Fitting a helical minibinder to a mixed surface of ATG10

A protein surface that mixes exposed hydrocarbon with charged side chains and open backbone poses a double problem. A partner has to shield the nonpolar parts from water without leaving the polar groups beside them unsatisfied. The site studied here, on the ubiquitin-like-conjugating enzyme ATG10, was such a surface, formed mostly by helices and loops.

Target sequence: MDTGFSYDNFEKCITEIVNVSNKLLDGWKIESKQDCDAKFMTKKHSTYLDGLDGSKTLVTFEYHVAYSLSYGVPVLCFNIWRQDGTMLTIEEYWSLNQSLKDSNMHDTLTQMDHPVLCRPFLTLHPCKTSEFFQPFLENSKNPVVSWLSVVGSFVHLQLLEDYIKCC

Starting minibinder, 75 residues: SRIRKFLRNLTRLLRRNGMGFLWILEAFLDEFSGKSEEEQARVLFEFLLKVFEIFGVPESVIDELRQIYKDFKAQ

Predicted structure:
Amino acid sequence: MDTGFSYDNFEKCITEIVNVSNKLLDGWKIESKQDCDAKFMTKKHSTYLDGLDGSKTLVTFEYHVAYSLSYGVPVLCFNIWRQDGTMLTIEEYWSLNQSLKDSNMHDTLTQMDHPVLCRPFLTLHPCKTSEFFQPFLENSKNPVVSWLSVVGSFVHLQLLEDYIKCC
Amino acid sequence: SRIRKFLRNLTRLLRRNGMGFLWILEAFLDEFSGKSEEEQARVLFEFLLKVFEIFGVPESVIDELRQIYKDFKAQ
């Protein structure tokens, strides 16, 4: 029998992550949409993007970790905000981020509707990231945090090593 | 040991390329602690290769990963 990853498994995982986050004070929160039982977790983080021309641009990442019913896995969505409150497009993110210069994430980083909020977010495509979720599902106490530690590294999200205790 | 040298070389590669998930690789291998070093290295190599492909990591870095695994097998 297939042992899939259910929304209930996901919800337990993000609840555990946020409980740890509350002790670490690193900013993960549970969110929901009114009239919808589906929960997701969010975090904001401000940092500089190093442009190809050597410029530094202060931005705020708004990260969302949600459950994709279609793919049966977590999905990492995010928006990037300038200091003036406007949002970066995916093209602007490419141009303002030297760390992406030497990589080819064009097939993996895309714009998709958020699974719960149903509006566009920058997204690490779940069909691409699901392939390495399975080993964590089989071998980790919290496959969401294990998966997030890997995928986040490629989009400026660094999890504290303290989360190893969830694995 | 062979697996310890392998892990040190992987750690250096990941650190040089800004990949901040070294701690999860150690936790990942603990789940395979009852397996041979050959199996542990193969599982970790295949996992990293898949991650590198998905995120479009430069071919030169992928070639370094392949060389690290090749060196492990040659010991």

All structures and effects on binding described here were predicted by computer, and none was measured in a laboratory. Each mutant was made from, and compared with, the best design so far, called the template. Below, residues numbered up to 75 belong to the binder, and those numbered from 100 onward belong to the target.

1. The mutations F47->P and F55->M together were expected to leave binding about unchanged. P47 touched the target's P135 in place of F132 and F136. M55 kept L124, V151 and F154 but gave up M105, T108 and F132. The binder also shifted, bringing its L22 against S149, E161 and I164, which may have offset the losses. The starting design remained the template.

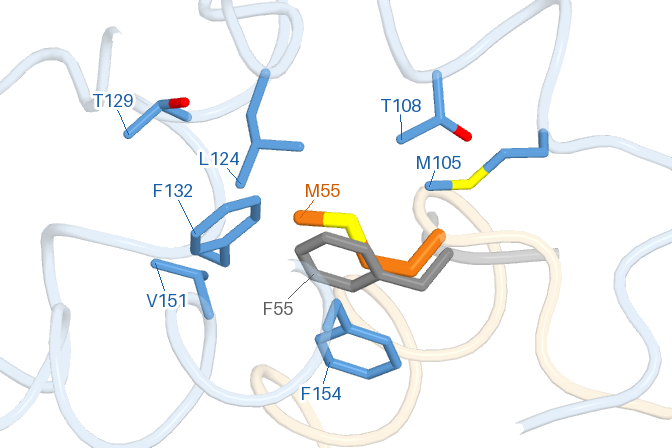
F55->M, with the old side chain in gray, the new one in orange and target residues including L124, V151 and F154 in blue. In every panel, a dashed line is a polar contact in that particular model; only those that persist from model to model count as bonds in the text.

2. Combining E31->N with G56->H was expected neither to help nor to hurt. N31 stayed against the target's N139 and added a hydrogen bond to its backbone. In a binder loop, H56 lost the backbone hydrogen bond that glycine had made with N104, but lay against that residue and bonded to D107. One polar interaction may have replaced another.

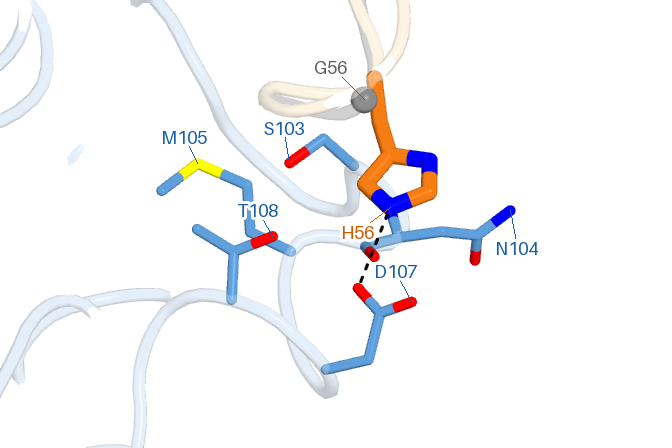
G56->H beside target residues N104, M105 and D107.

3. For W23->I with K50->R, no appreciable change in binding was expected. Isoleucine retained the tryptophan's contacts with S149, L159, Y163, I164 and C167, though not E161, and arginine preserved the salt bridge to E131. A branched hydrocarbon and a different cation apparently served about as well as the originals.

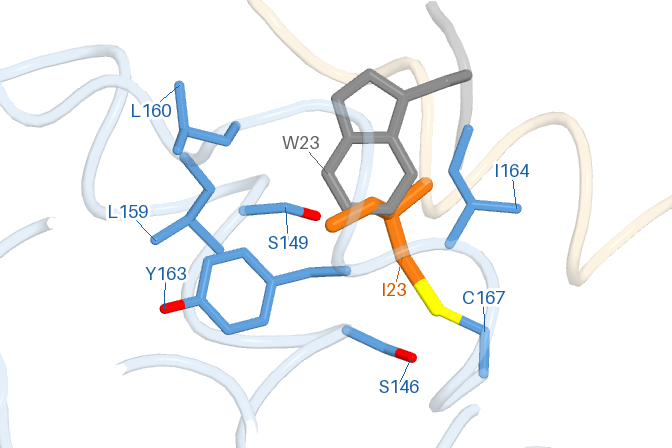
W23->I among target residues S149, L159, Y163, I164 and C167.

4. The mutant carrying I54->Q and F55->W was expected to hurt binding severely. Both positions lay at the end of the binder's third helix. Q54 kept its backbone hydrogen bond to T108 but no longer rested on K128 or E131, while W55 reached L100 and left M105 and F132. The K50 salt bridge and the G56 bond to N104 also disappeared. Added polarity, added bulk or both may have upset this closely fitted region.

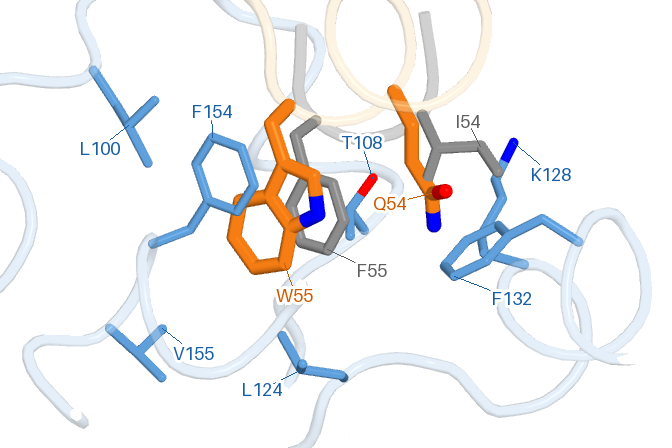
I54->Q and F55->W with target residues L100, T108, L124, F132 and F154.

5. F32->L and F55->V were also expected to hurt greatly. L32, in a loop, only grazed N139. V55 retained M105 and F154 but lost T108, L124, F132 and V151, and the K50 salt bridge broke. Valine was probably too short for a hydrophobic pocket that phenylalanine and methionine could reach into, although a contribution from L32 could not be excluded.

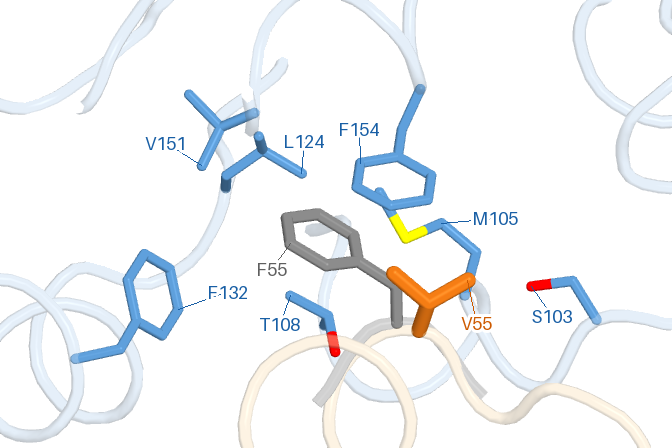
F55->V facing target residues M105, L124, F132, V151 and F154.

6. Pairing F21->L with I54->Y was expected to hurt. The smaller loop residue L21 held V150 but not F154. Y54 formed a new hydrogen bond to the backbone of H125, yet lost contact with E131, and the binder's K50 no longer paired with that glutamate. F55 also parted from F132. The ring may have gained its bond at the cost of disturbing its neighbors.

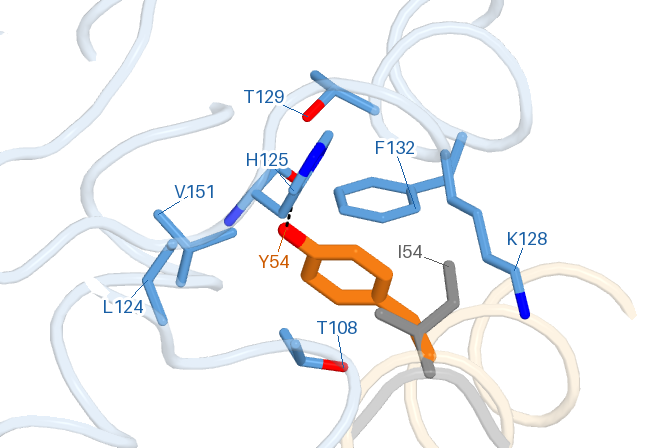
I54->Y near target residues T108, H125, K128 and F132.

7. With F47->L and V51->I, both in the third helix, expected binding stayed level. L47 kept F132 and F136 and added P135, while I51 met the same F132, V150 and F154 as valine had. These aromatic target residues seemed to accept aliphatic partners of somewhat different shapes. The template was retained.

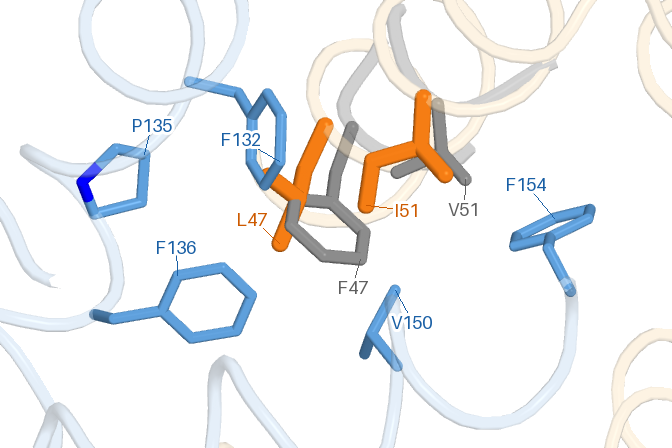
F47->L and V51->I against target residues F132, P135, F136, V150 and F154.

8. W23->L together with F55->V was expected to hurt badly. The binder could not be placed reliably on the target, so no new contacts could be read. In the template, W23 had covered the patch around Y163 and I164, and F55 the pocket around L124 and V151. Shrinking both plausibly weakened two separate points of attachment at once.

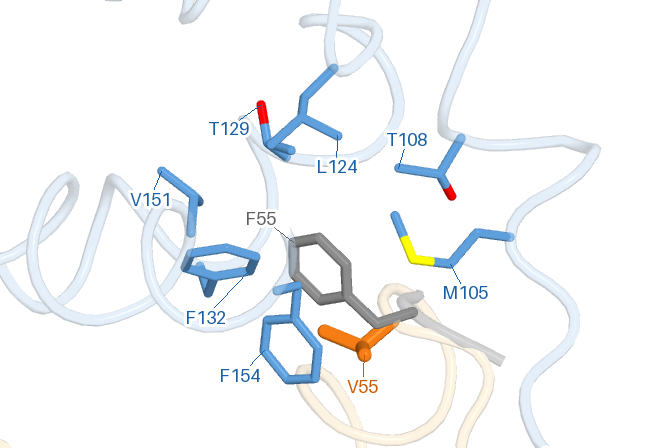
F55->V, with the mutant laid onto the template's pose, near target residues M105, L124, V151 and F154.

9. When W23->L was joined instead by G56->L, the pair was expected to hurt. L23 preserved most of the tryptophan's contacts, losing C167. L56 lay against D102, N104 and M105 but lacked the backbone bond to N104, and the binder's A27 and P58 drew away from I164 and D102, respectively. New side-chain contact in the loop apparently did not repay these losses.

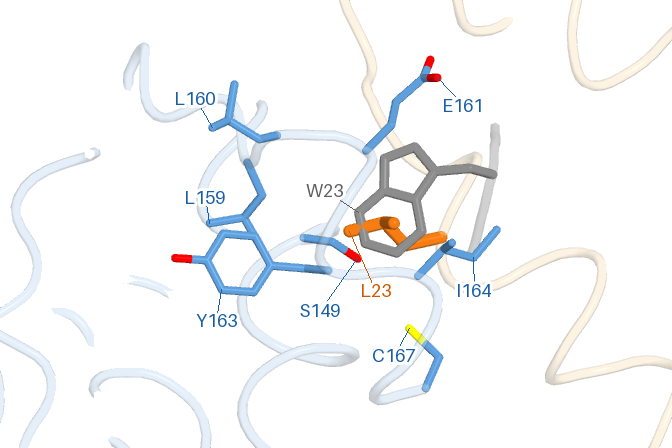
W23->L among target residues S149, L159, Y163, I164 and C167.

10. The substitutions F28->V and I54->F were expected to hurt binding. In the second helix, F28 had rested on P135 and F136, whereas valine scarcely reached F136. F54 resembled the earlier tyrosine in touching T108, K128 and F132 while losing E131, and the K50 salt bridge again vanished. Too little volume at one position and too much at the other could each have contributed.

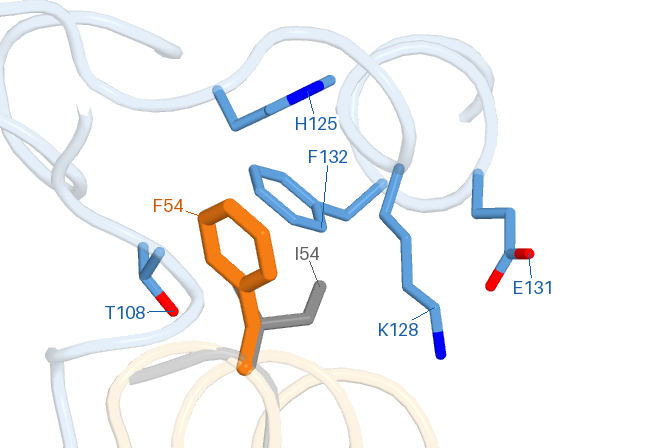
I54->F beside target residues T108, K128, E131 and F132.

11. F28->M combined with G56->L was likewise expected to hurt. Methionine kept F136 but not P135. Leucine touched N104 without the backbone hydrogen bond, and A27 and P58 lost their target partners as in mutant 9. The recurrence cast suspicion on L56, though it was never tested alone.

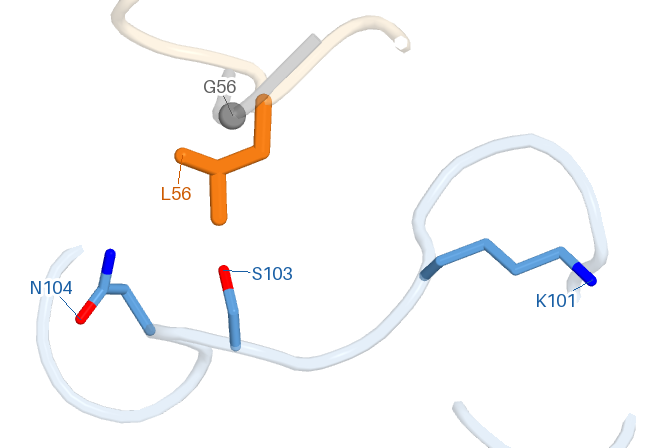
G56->L next to target residues K101, S103 and N104.

12. I24->V with F28->M, both in the second helix, was expected to help. V24 kept S146 and exchanged C167 for F136, on which M28 also rested, having left P135. The binder's A27 lost I164. Since M28 was present in the preceding mutant too, the difference between the two lay in gaining V24, keeping G56 or both. The helix may have fitted better around F136. This mutant became the template.

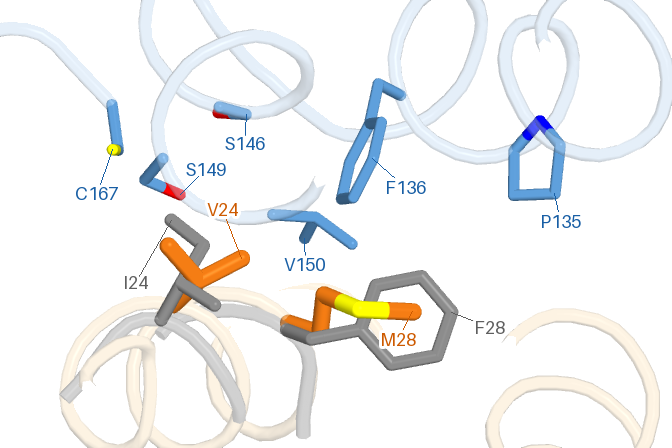
I24->V and F28->M with target residues P135, F136, S146 and C167.

13. On the new template, L29->A and F32->M were expected to make little difference. Position 29 had no lasting contact with the target in either form, while M32 settled on N139, which phenylalanine had only brushed in this template. The binder's E31 gained a salt bridge to K141, but V24 lost F136 and F47 lost F132. Gains and losses seemed to cancel.

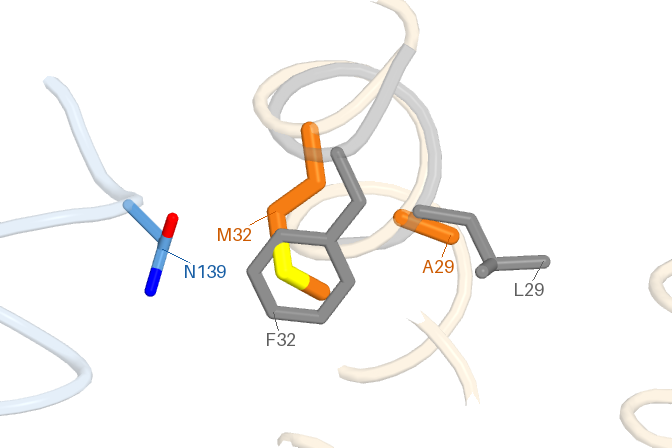
F32->M and L29->A, shown with target residue N139.

14. Exchanges among the smallest residues, A27->G and G56->A, were expected to hurt. G27 lost alanine's faint contact with C167, and glycine generally makes a helix less stable. A56 touched N104 and bonded through its backbone to S103 instead, while P58 left D102. Either a looser helix or a repositioned loop might have been responsible.

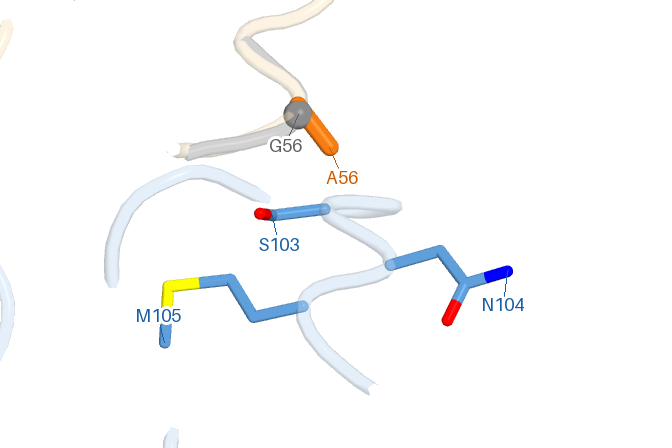
G56->A beside target residues S103, N104 and M105.

15. Together, I54->S and G56->L were expected to hurt severely. Serine maintained the backbone bond to T108 and contact with F132, but lost K128 and E131. L56 lay against S103 and N104, again without glycine's hydrogen bond. The penalty exceeded those of the other L56 mutants, suggesting that the hydrocarbon of I54 mattered, although the backgrounds differed.

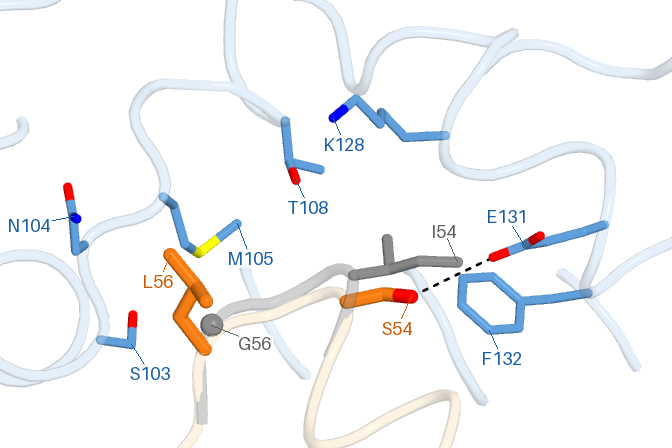
I54->S and G56->L with target residues N104, T108, K128, E131 and F132.

16. W23->H accompanied by V51->M was expected to hurt by a wide margin. Tryptophan had spanned S149, E161, Y163, I164 and C167, of which histidine kept only I164. M51 held F132 and V150 but lost F154. The small, polar imidazole was probably a poorer cover for its patch than isoleucine or leucine had been, though M51 may have shared the blame.

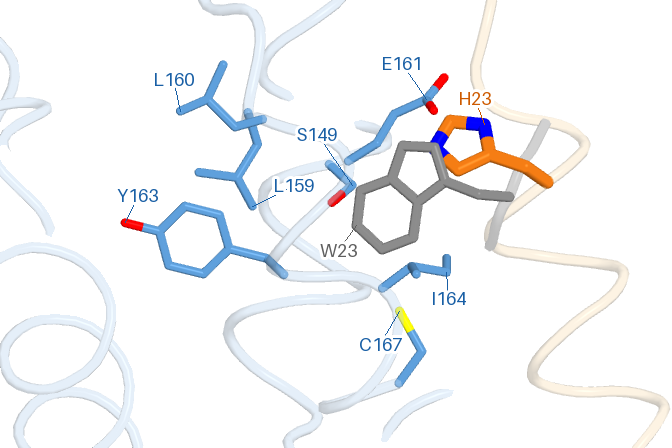
W23->H facing target residues S149, E161, Y163, I164 and C167.

17. The pair L22->G and F47->L was expected to help. Position 22, in the second helix, made no persistent target contact before or after, and L47 kept F132 and F136. Elsewhere, M28 gained P135 and N139 and E31 reached K141, while V24 left F136, P58 left D102 and G56 lost its bond to N104. The contacts offered no clear explanation, and L47 had been part of a neutral pair in mutant 7. Both mutations were carried into the template.

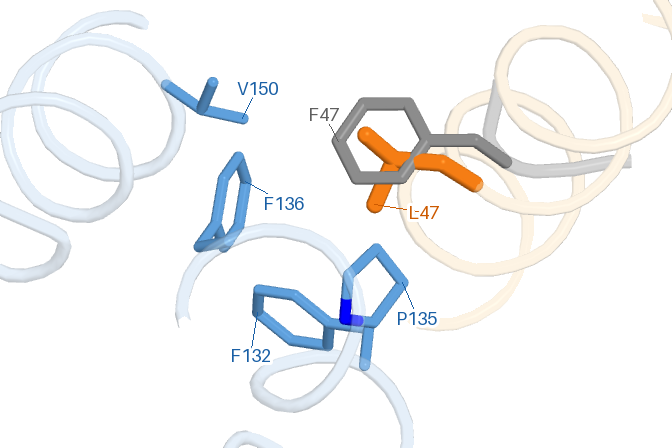
F47->L against target residues F132, P135, F136 and V150.

18. From E26->T and L29->A, essentially no effect was expected. Neither of these second-helix positions engaged the target steadily, with the old side chain or the new. The binder's A27 gained I164 and L47 gained P135 without evident benefit, and the template stood.

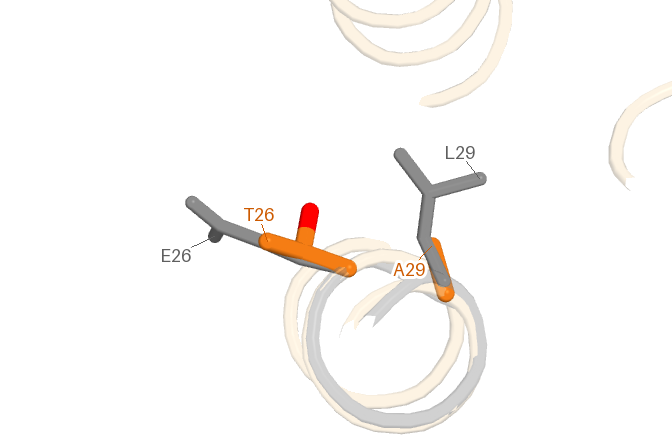
E26->T and L29->A, with no target residue near enough to be drawn.

The best design overall was mutant 17, which carried L22->G, I24->V, F28->M and F47->L. It was predicted to bind far better than the starting design, and its interface was modelled with confidence.

Final sequence: SRIRKFLRNLTRLLRRNGMGFGWVLEAMLDEFSGKSEEEQARVLFELLLKVFEIFGVPESVIDELRQIYKDFKAQ

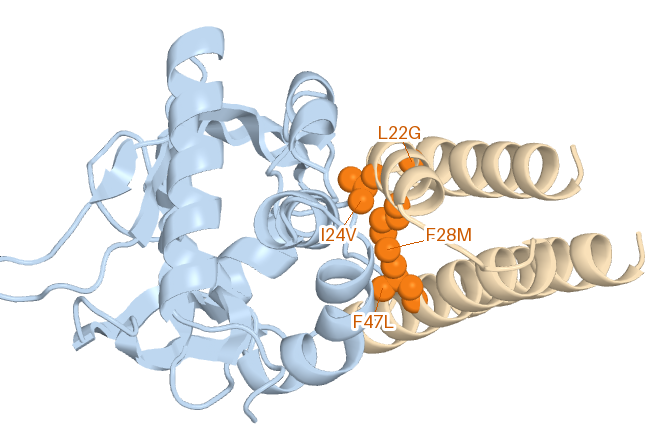
The final complex, with the target in pale blue, the binder in pale orange and the side chains that differ from the start as orange spheres.

For this target, the predictions favored a hydrophobic center made of the binder's V51, I54 and F55, set against the target's L124, F132, V150, V151 and F154. Position 55 suited phenylalanine, with methionine tolerated in a shifted pose, and position 51 accepted valine or isoleucine. Every mutant that replaced I54, whether with a polar or an aromatic residue, fared worse. Beside this center, lysine or arginine at position 50 paired with the target's E131.

A second patch, around the target's Y163 and I164, was best served by tryptophan or isoleucine at binder position 23, while F21 lay against V150. Near the target's F136 and S146, the predictions favored the moderately sized nonpolar set of V24, M28 and L47, with G22 alongside. At loop position 56 they favored keeping glycine, although a histidine able to bond to D107 was tolerated.

The choices to avoid, by these predictions, were valine or tryptophan at 55, leucine or alanine at 56, histidine or leucine at 23, and changes that broke the salt bridge to E131. Because the mutations came in pairs, these preferences were firmest where they recurred with different partners.